Designing a minibinder against an SMI1/KNR4 family protein

Target, an SMI1/KNR4 family protein: MLVDEIQRWGVAMFNAPASAHALESCEAKLGHSLPDQFRLLLSATDGVEGEYGLGLVWTAQRIADDNVGFRSSADFRELYMPFDGLVFFADAGNGDQFAISLMGSQEIYVWNHENDSRTWVAPTVMRYLENRMTGALEV

Starting binder, 68 residues: MILYRRMIAKRDGRPAYIEIFKDPDGNEFEYYVYIKDGGDYRLIFSGSVEAEDVDDVEELVKEELARR

This is the structural model for those sequences.
Amino acid sequence: MLVDEIQRWGVAMFNAPASAHALESCEAKLGHSLPDQFRLLLSATDGVEGEYGLGLVWTAQRIADDNVGFRSSADFRELYMPFDGLVFFADAGNGDQFAISLMGSQEIYVWNHENDSRTWVAPTVMRYLENRMTGALEV
Amino acid sequence: MILYRRMIAKRDGRPAYIEIFKDPDGNEFEYYVYIKDGGDYRLIFSGSVEAEDVDDVEELVKEELARR
Repeated sequence: MLVDEIQRWGVAMFNAPASAHALESCEAKLGHSLPDQFRLLLSATDGVEGEYGLGLVWTAQRIADDNVGFRSSADFRELYMPFDGLVFFADAGNGDQFAISLMGSQEIYVWNHENDSRTWVAPTVMRYLENRMTGALEV
Repeated sequence: MILYRRMIAKRDGRPAYIEIFKDPDGNEFEYYVYIKDGGDYRLIFSGSVEAEDVDDVEELVKEELARR
């Protein structure tokens, strides 16, 4: 099971699976489907928290709310490149955030909140999560 | 090649858009630098380089941008 696999990588807090309604609501707010990798993960656990409440993977509700907010902000549009090709889903702990790309192979990027760069960090959400939990990926 | 870093840099107050691609099997990077011209992006330069770190590529690209 996905949760059992994740638990091998380190200590994390898990939630009840996201309901089909919660996933559908998230996709309706975003205006597009979630990447398949993400639907599978959220169907096993609605978010994953690391130590000190760090959002290693946000809940479906937070993903919907924050991404709609990022995409619709006039202030962000003036400061940053568009966010509509990304789905943000995690906190780095320093104000940076991780996102999955909606283009290509659904690879994972970290957004640098200080300079707006988007840098590749992992080929899949599960590899991202493994690397965060084992310490191989630190921002 | 994978898109490794996307970012904005400025020269004389004008934004330039930088895309850096990396060969997943090596240390080769390709970069492309654009400006937005009337709603379209226009390539102003591109190139390739071997580097250990994308930060070195970014610095190289920013220096070239400053010369133009």

The binder's first strand pairs with the target strand spanning Asp116 to Trp120, flanked by target Met81, Glu107 and Tyr109. All structures and binding outcomes here come from computation, not experiment. Each mutant is built from and compared with the reference, the best design so far, which carries forward unless replaced.

1. Binder Ile2 rests against target Trp120, and binder Tyr4 against Thr119 and Trp120. Does I2R+Y4V tighten or loosen the modelled complex? Result: It loosens it greatly. Arg2 gains a salt bridge to target Glu107, and both new residues touch Trp120, but Val4 loses Thr119 while keeping its backbone hydrogen bond. Either substitution could be responsible.

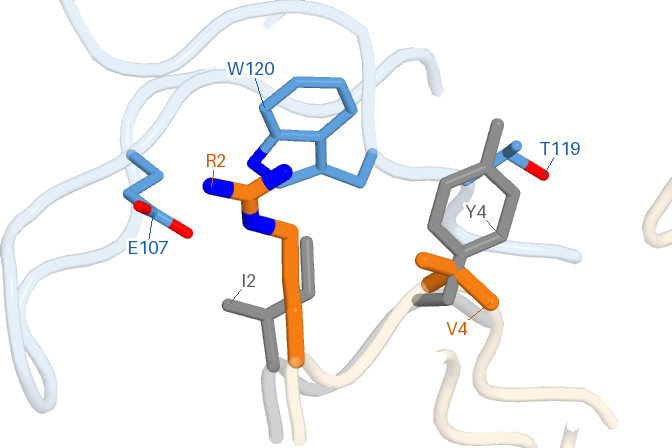
I2R+Y4V near target Glu107, Thr119 and Trp120, with old side chains gray, new ones orange and target residues blue. Only one of the repeated predictions is pictured each time, with dashes for its possible hydrogen bonds; the text goes by what most predictions agree on, which may be fewer bonds.

2. I2L rearranges the binder side chain lying against target Trp120. Is this mutant worth pursuing? Result: No, predicted binding is far worse. No reliable bound arrangement emerges. Isoleucine branches at its beta carbon, which suits strands, whereas leucine branches farther out, so shape may matter more than hydrophobicity alone.

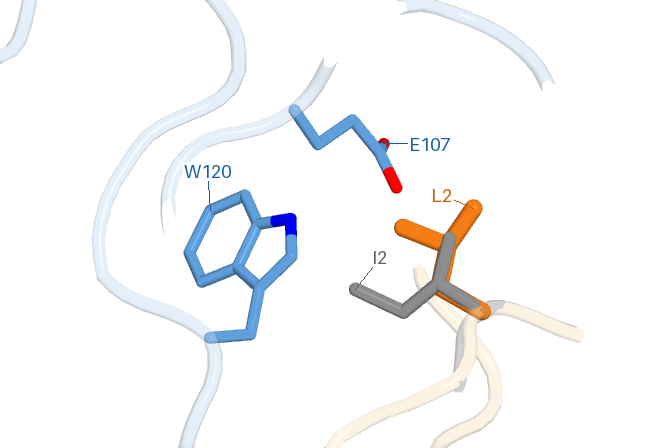
I2L overlaid on the earlier design's pose, near target Glu107 and Trp120.

3. Binder Leu3 hydrogen-bonds through its backbone to target Tyr109. Might L3A be expected to bind more poorly? Result: Yes, much poorer binding is expected. The binder's placement becomes uncertain. Alanine offers the same backbone groups, suggesting that the leucine side chain helps position the strand.

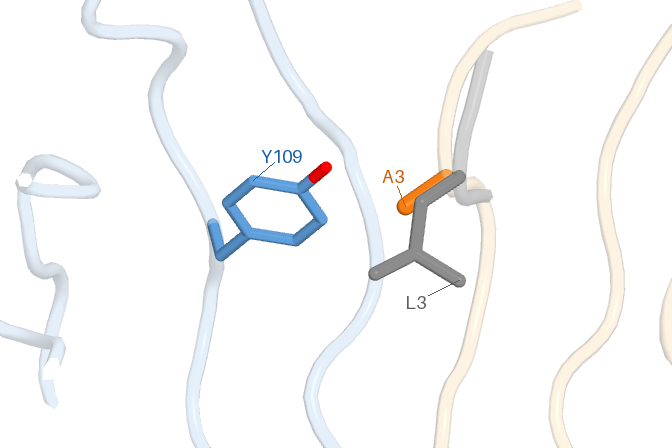
L3A overlaid on the earlier design's pose, near target Tyr109.

4. Binder Ile2 touches target Trp120, while binder Arg6 shares a backbone hydrogen bond with target Arg118, their positive charges close together. What does I2L+R6E do to binding? Result: It sharply weakens predicted binding. The model finds no dependable complex. Glutamate should suit a neighboring arginine, but I2L is already damaging alone, obscuring the effect of R6E.

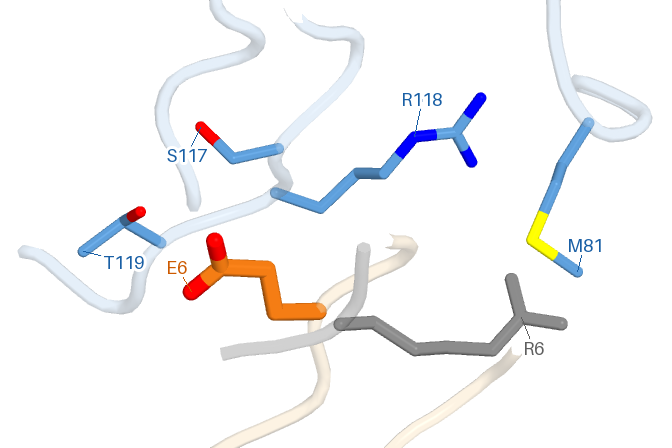
R6E near target Met81, Ser117, Arg118 and Thr119.

5. L3Y adds an aromatic ring where the binder backbone bonds to target Tyr109. Should this mutant bind less or more avidly than the reference? Result: Far less avidly, by prediction. Its contacts cannot be assigned reliably. With both alanine and tyrosine faring badly, this position may need leucine's size and shape.

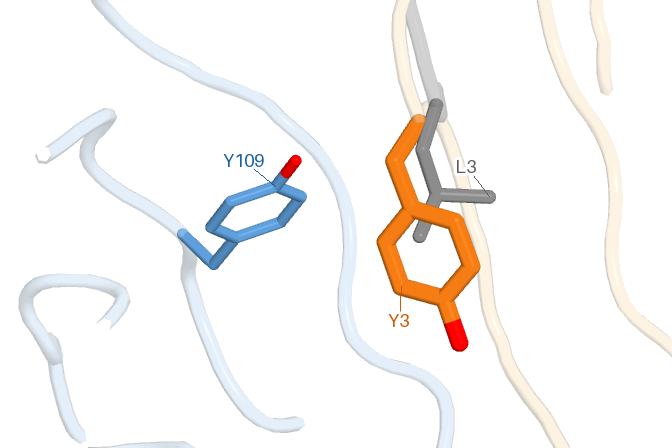
L3Y near target Tyr109.

6. Binder Tyr4 touches target Thr119 and Trp120; binder Arg5 touches Ser117 and hydrogen-bonds to Thr119. Is Y4T+R5N a good or bad idea for binding? Result: A bad idea, as predicted binding drops steeply. The binder has no well-defined placement. The shorter side chains may cover too little of the target strand, though their effects cannot be separated.

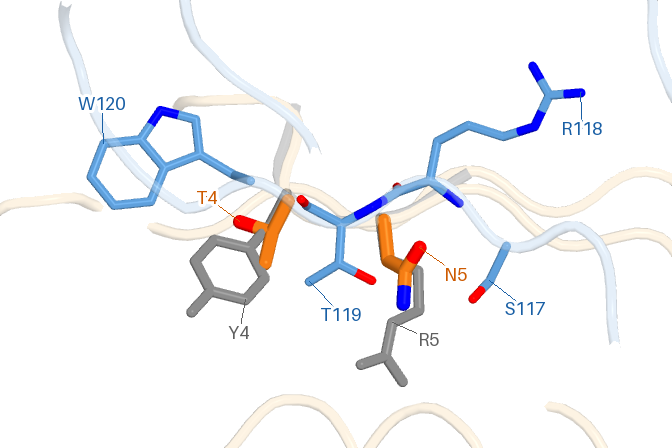
Y4T+R5N overlaid on the earlier design's pose, near target Ser117, Arg118, Thr119 and Trp120.

7. Binder Ala9, on the first strand, makes no lasting contact with the target. Does A9S tighten or loosen the modelled complex? Result: Neither, it is essentially unchanged. Ser9 also stays out of the interface, presumably leaving its hydroxyl without a target partner. Ala9 is kept.

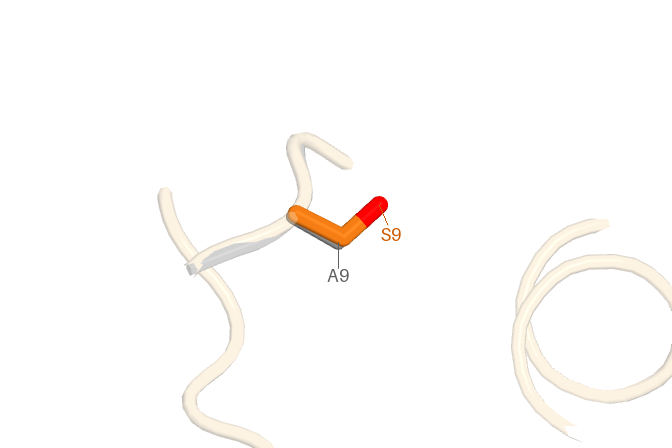
A9S, with no target residue close enough to draw.

8. R5F replaces the binder arginine that lies against target Ser117 and hydrogen-bonds to Thr119. Is this mutant worth pursuing? Result: No, it is predicted to bind far worse. No trustworthy binding geometry appears. A rigid, nonpolar ring probably makes a poor partner for these small, hydroxyl-bearing residues.

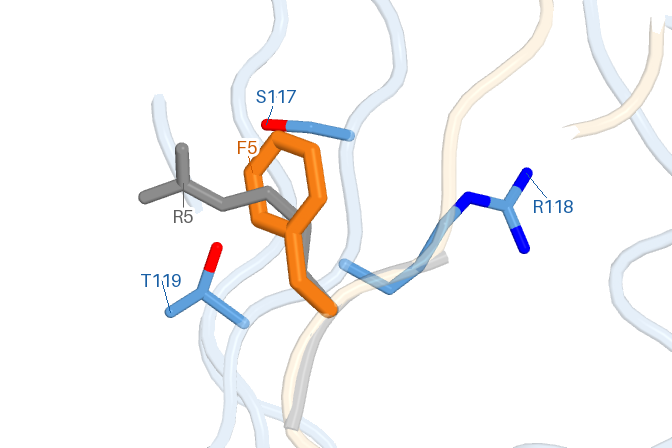
R5F overlaid on the earlier design's pose, near target Ser117, Arg118 and Thr119.

9. Binder Leu3 bonds to target Tyr109, and Tyr17, on the binder's second strand, leans against target Met81. Might L3I+Y17M be expected to bind more poorly? Result: Yes, far more poorly in the model. The complex is too uncertain to reveal new contacts. The sensitivity of position 3 makes L3I a suspect, but Y17M may contribute.

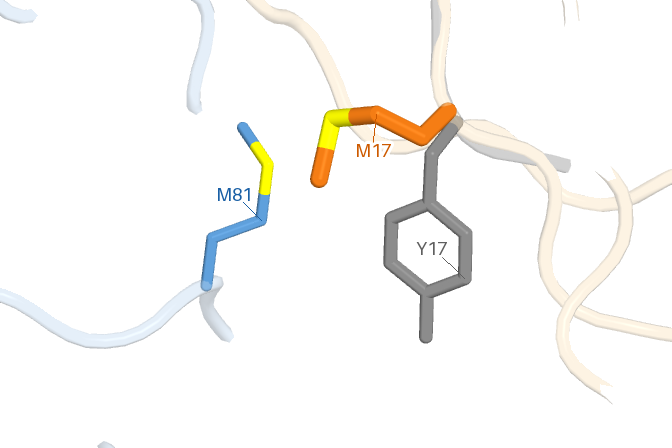
Y17M overlaid on the earlier design's pose, near target Met81.

10. I2M gives the binder a flexible, unbranched side chain where isoleucine meets target Trp120. What does it do to binding? Result: It weakens predicted binding. Met2 still reaches Trp120, so the contacts do not explain the loss. As with leucine, the missing beta branch may matter.

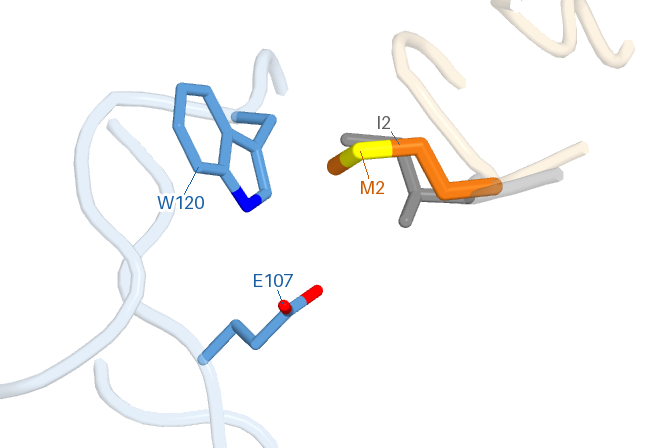
I2M near target Glu107 and Trp120.

11. Binder Ile8, on the first strand, touches target Met81. Should I8P bind less or more avidly than the reference? Result: More avidly, by prediction, and it becomes the reference. Pro8 keeps Met81 and adds target Asp116, while binder Tyr17 largely loses contact with Met81. Proline's compact ring may fit this spot better or restrain the backbone favorably.

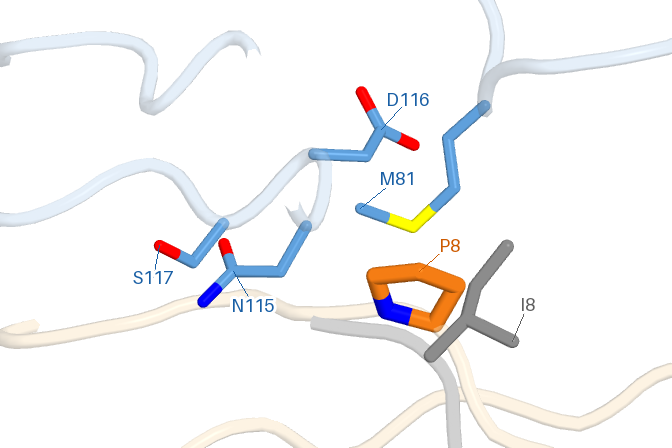
I8P near target Met81, Asn115, Asp116 and Ser117.

12. Binder Arg6 now touches target Met81 and still pairs with the like-charged Arg118. Is R6Q a good or bad idea for binding? Result: Neither, as predicted binding holds steady. Gln6 preserves the Met81 contact and the backbone hydrogen bond, so the charge repulsion apparently costs little here. The reference keeps Arg6.

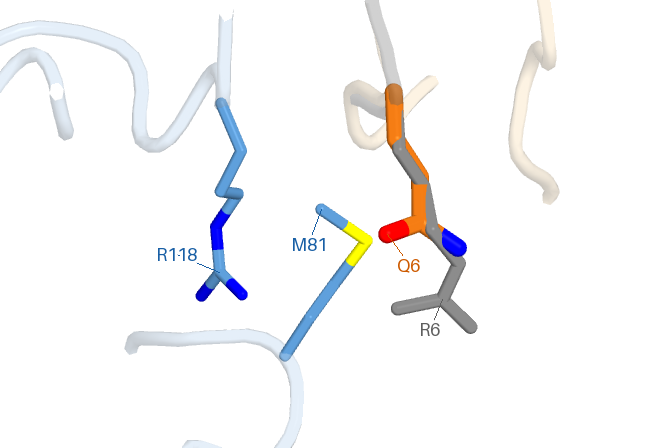
R6Q near target Met81 and Arg118.

13. I2V trims one carbon from the binder side chain against target Trp120. Does it tighten or loosen the modelled complex? Result: Neither, the complex is about the same. Val2 maintains the contact and shares isoleucine's beta branch, supporting the idea that this shape matters. Ile2 stays.

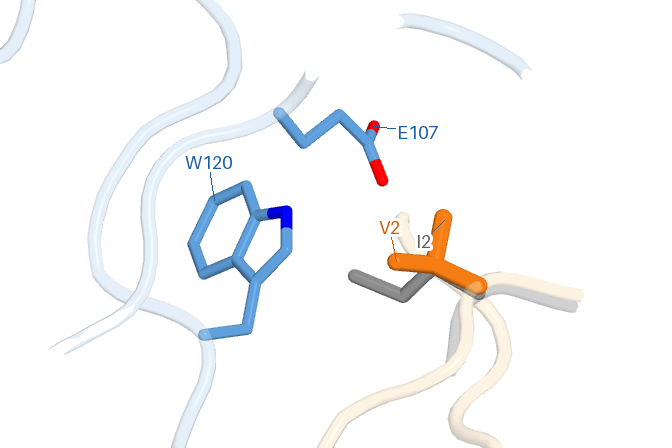
I2V near target Glu107 and Trp120.

14. Binder Arg6 contacts target Met81 and Arg118, while binder Tyr17 only grazes Met81. Is R6Q+Y17Q worth pursuing? Result: Yes, it is predicted to bind better and becomes the reference. Gln6 keeps both contacts without the positive charge, and Gln17 settles against Met81. Since R6Q alone changes little, the gain likely comes from the slimmer, more flexible Gln17, possibly in cooperation with Gln6.

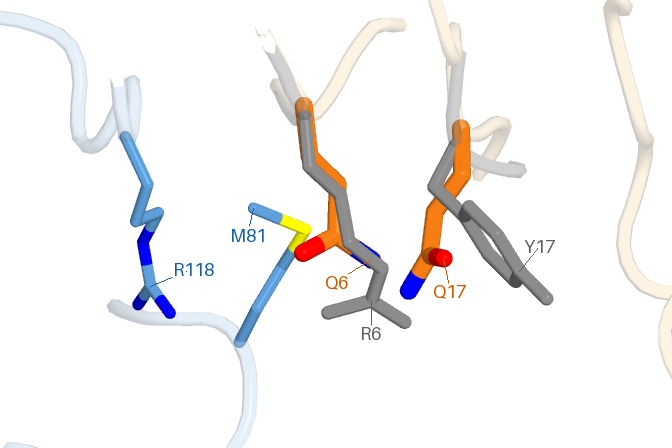
R6Q+Y17Q near target Met81 and Arg118.

15. Binder Tyr4 lies against target Thr119 and Trp120, and binder Gln6 contacts Met81 and Arg118. Might Y4N+Q6L be expected to bind more poorly? Result: No, predicted binding is similar, and the reference stands. Asn4 retains only the backbone bond to Trp120, while Leu6 keeps glutamine's contacts. Binder Ile2 shifts from Trp120 to target Glu107, and binder Arg5 gains packing against Thr119. These changes may offset one another.

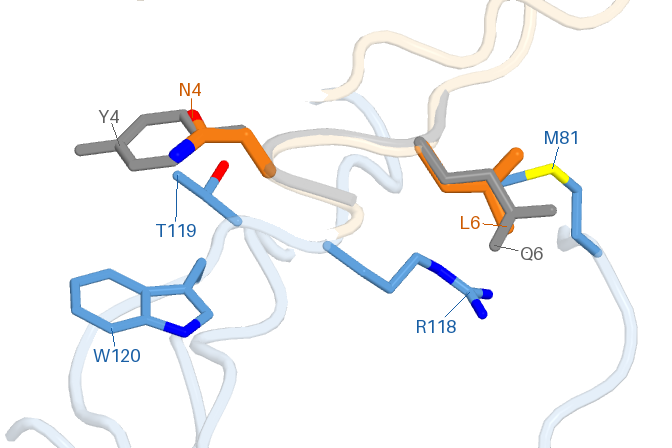
Y4N+Q6L near target Met81, Arg118, Thr119 and Trp120.

16. Binder Arg5 rests against target Ser117 and hydrogen-bonds to Thr119. What does R5T do to binding? Result: It weakens predicted binding. Thr5 merely brushes target Ser117, Arg118 and Thr119, and the hydrogen bond disappears. Threonine suits strands but probably lacks the necessary reach.

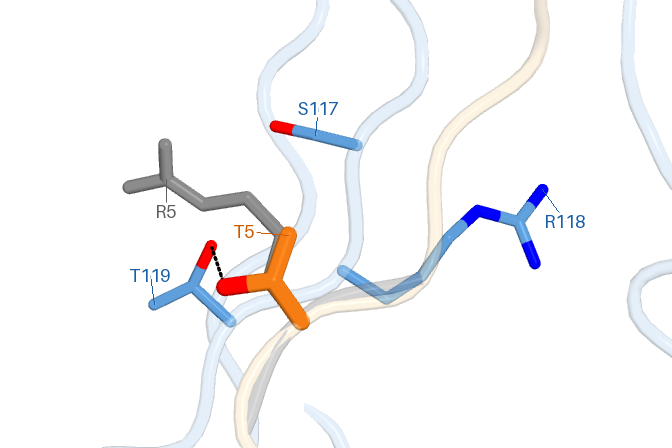
R5T near target Ser117, Arg118 and Thr119.

The best design is mutant 14, carrying I8P+R6Q+Y17Q. Its interface is modelled with confidence, and its predicted binding is far better than that of the starting binder.

Final sequence: MILYRQMPAKRDGRPAQIEIFKDPDGNEFEYYVYIKDGGDYRLIFSGSVEAEDVDDVEELVKEELARR

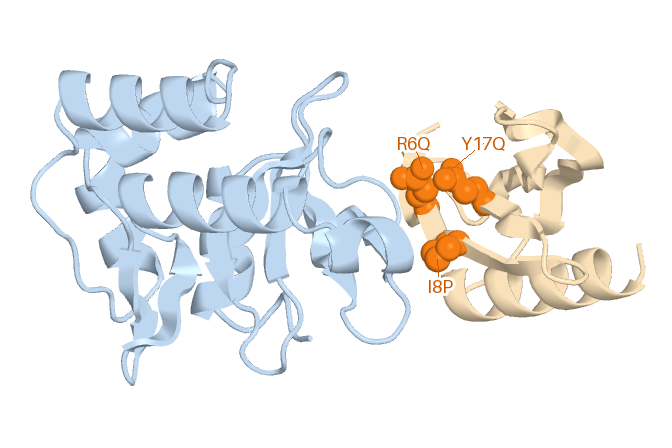
The final complex, with the target pale blue, the binder pale orange and the side chains changed by I8P+R6Q+Y17Q as orange spheres.

The predictions favor a binder that extends the target's sheet, with backbone hydrogen bonds from binder positions 4 and 6 to target Trp120 and Arg118, and from position 3 to target Tyr109. Along that binder strand, they favor beta-branched isoleucine or valine at 2, leucine at 3, and a long hydrogen-bond donor, arginine, at 5. Binder Met7 touches target Ser117 but is untested. Around target Met81, the preferred binder combination is proline at 8 with glutamines at 6 and 17. Tyrosine at 4 covers target Thr119 and Trp120, although asparagine is tolerated alongside leucine at 6.

The predictions argue against leucine or methionine at binder position 2, alanine or tyrosine at 3, and phenylalanine or threonine at 5. The pairs I2R+Y4V, I2L+R6E, Y4T+R5N and L3I+Y17M are also disfavored, though that does not show each member to be harmful alone.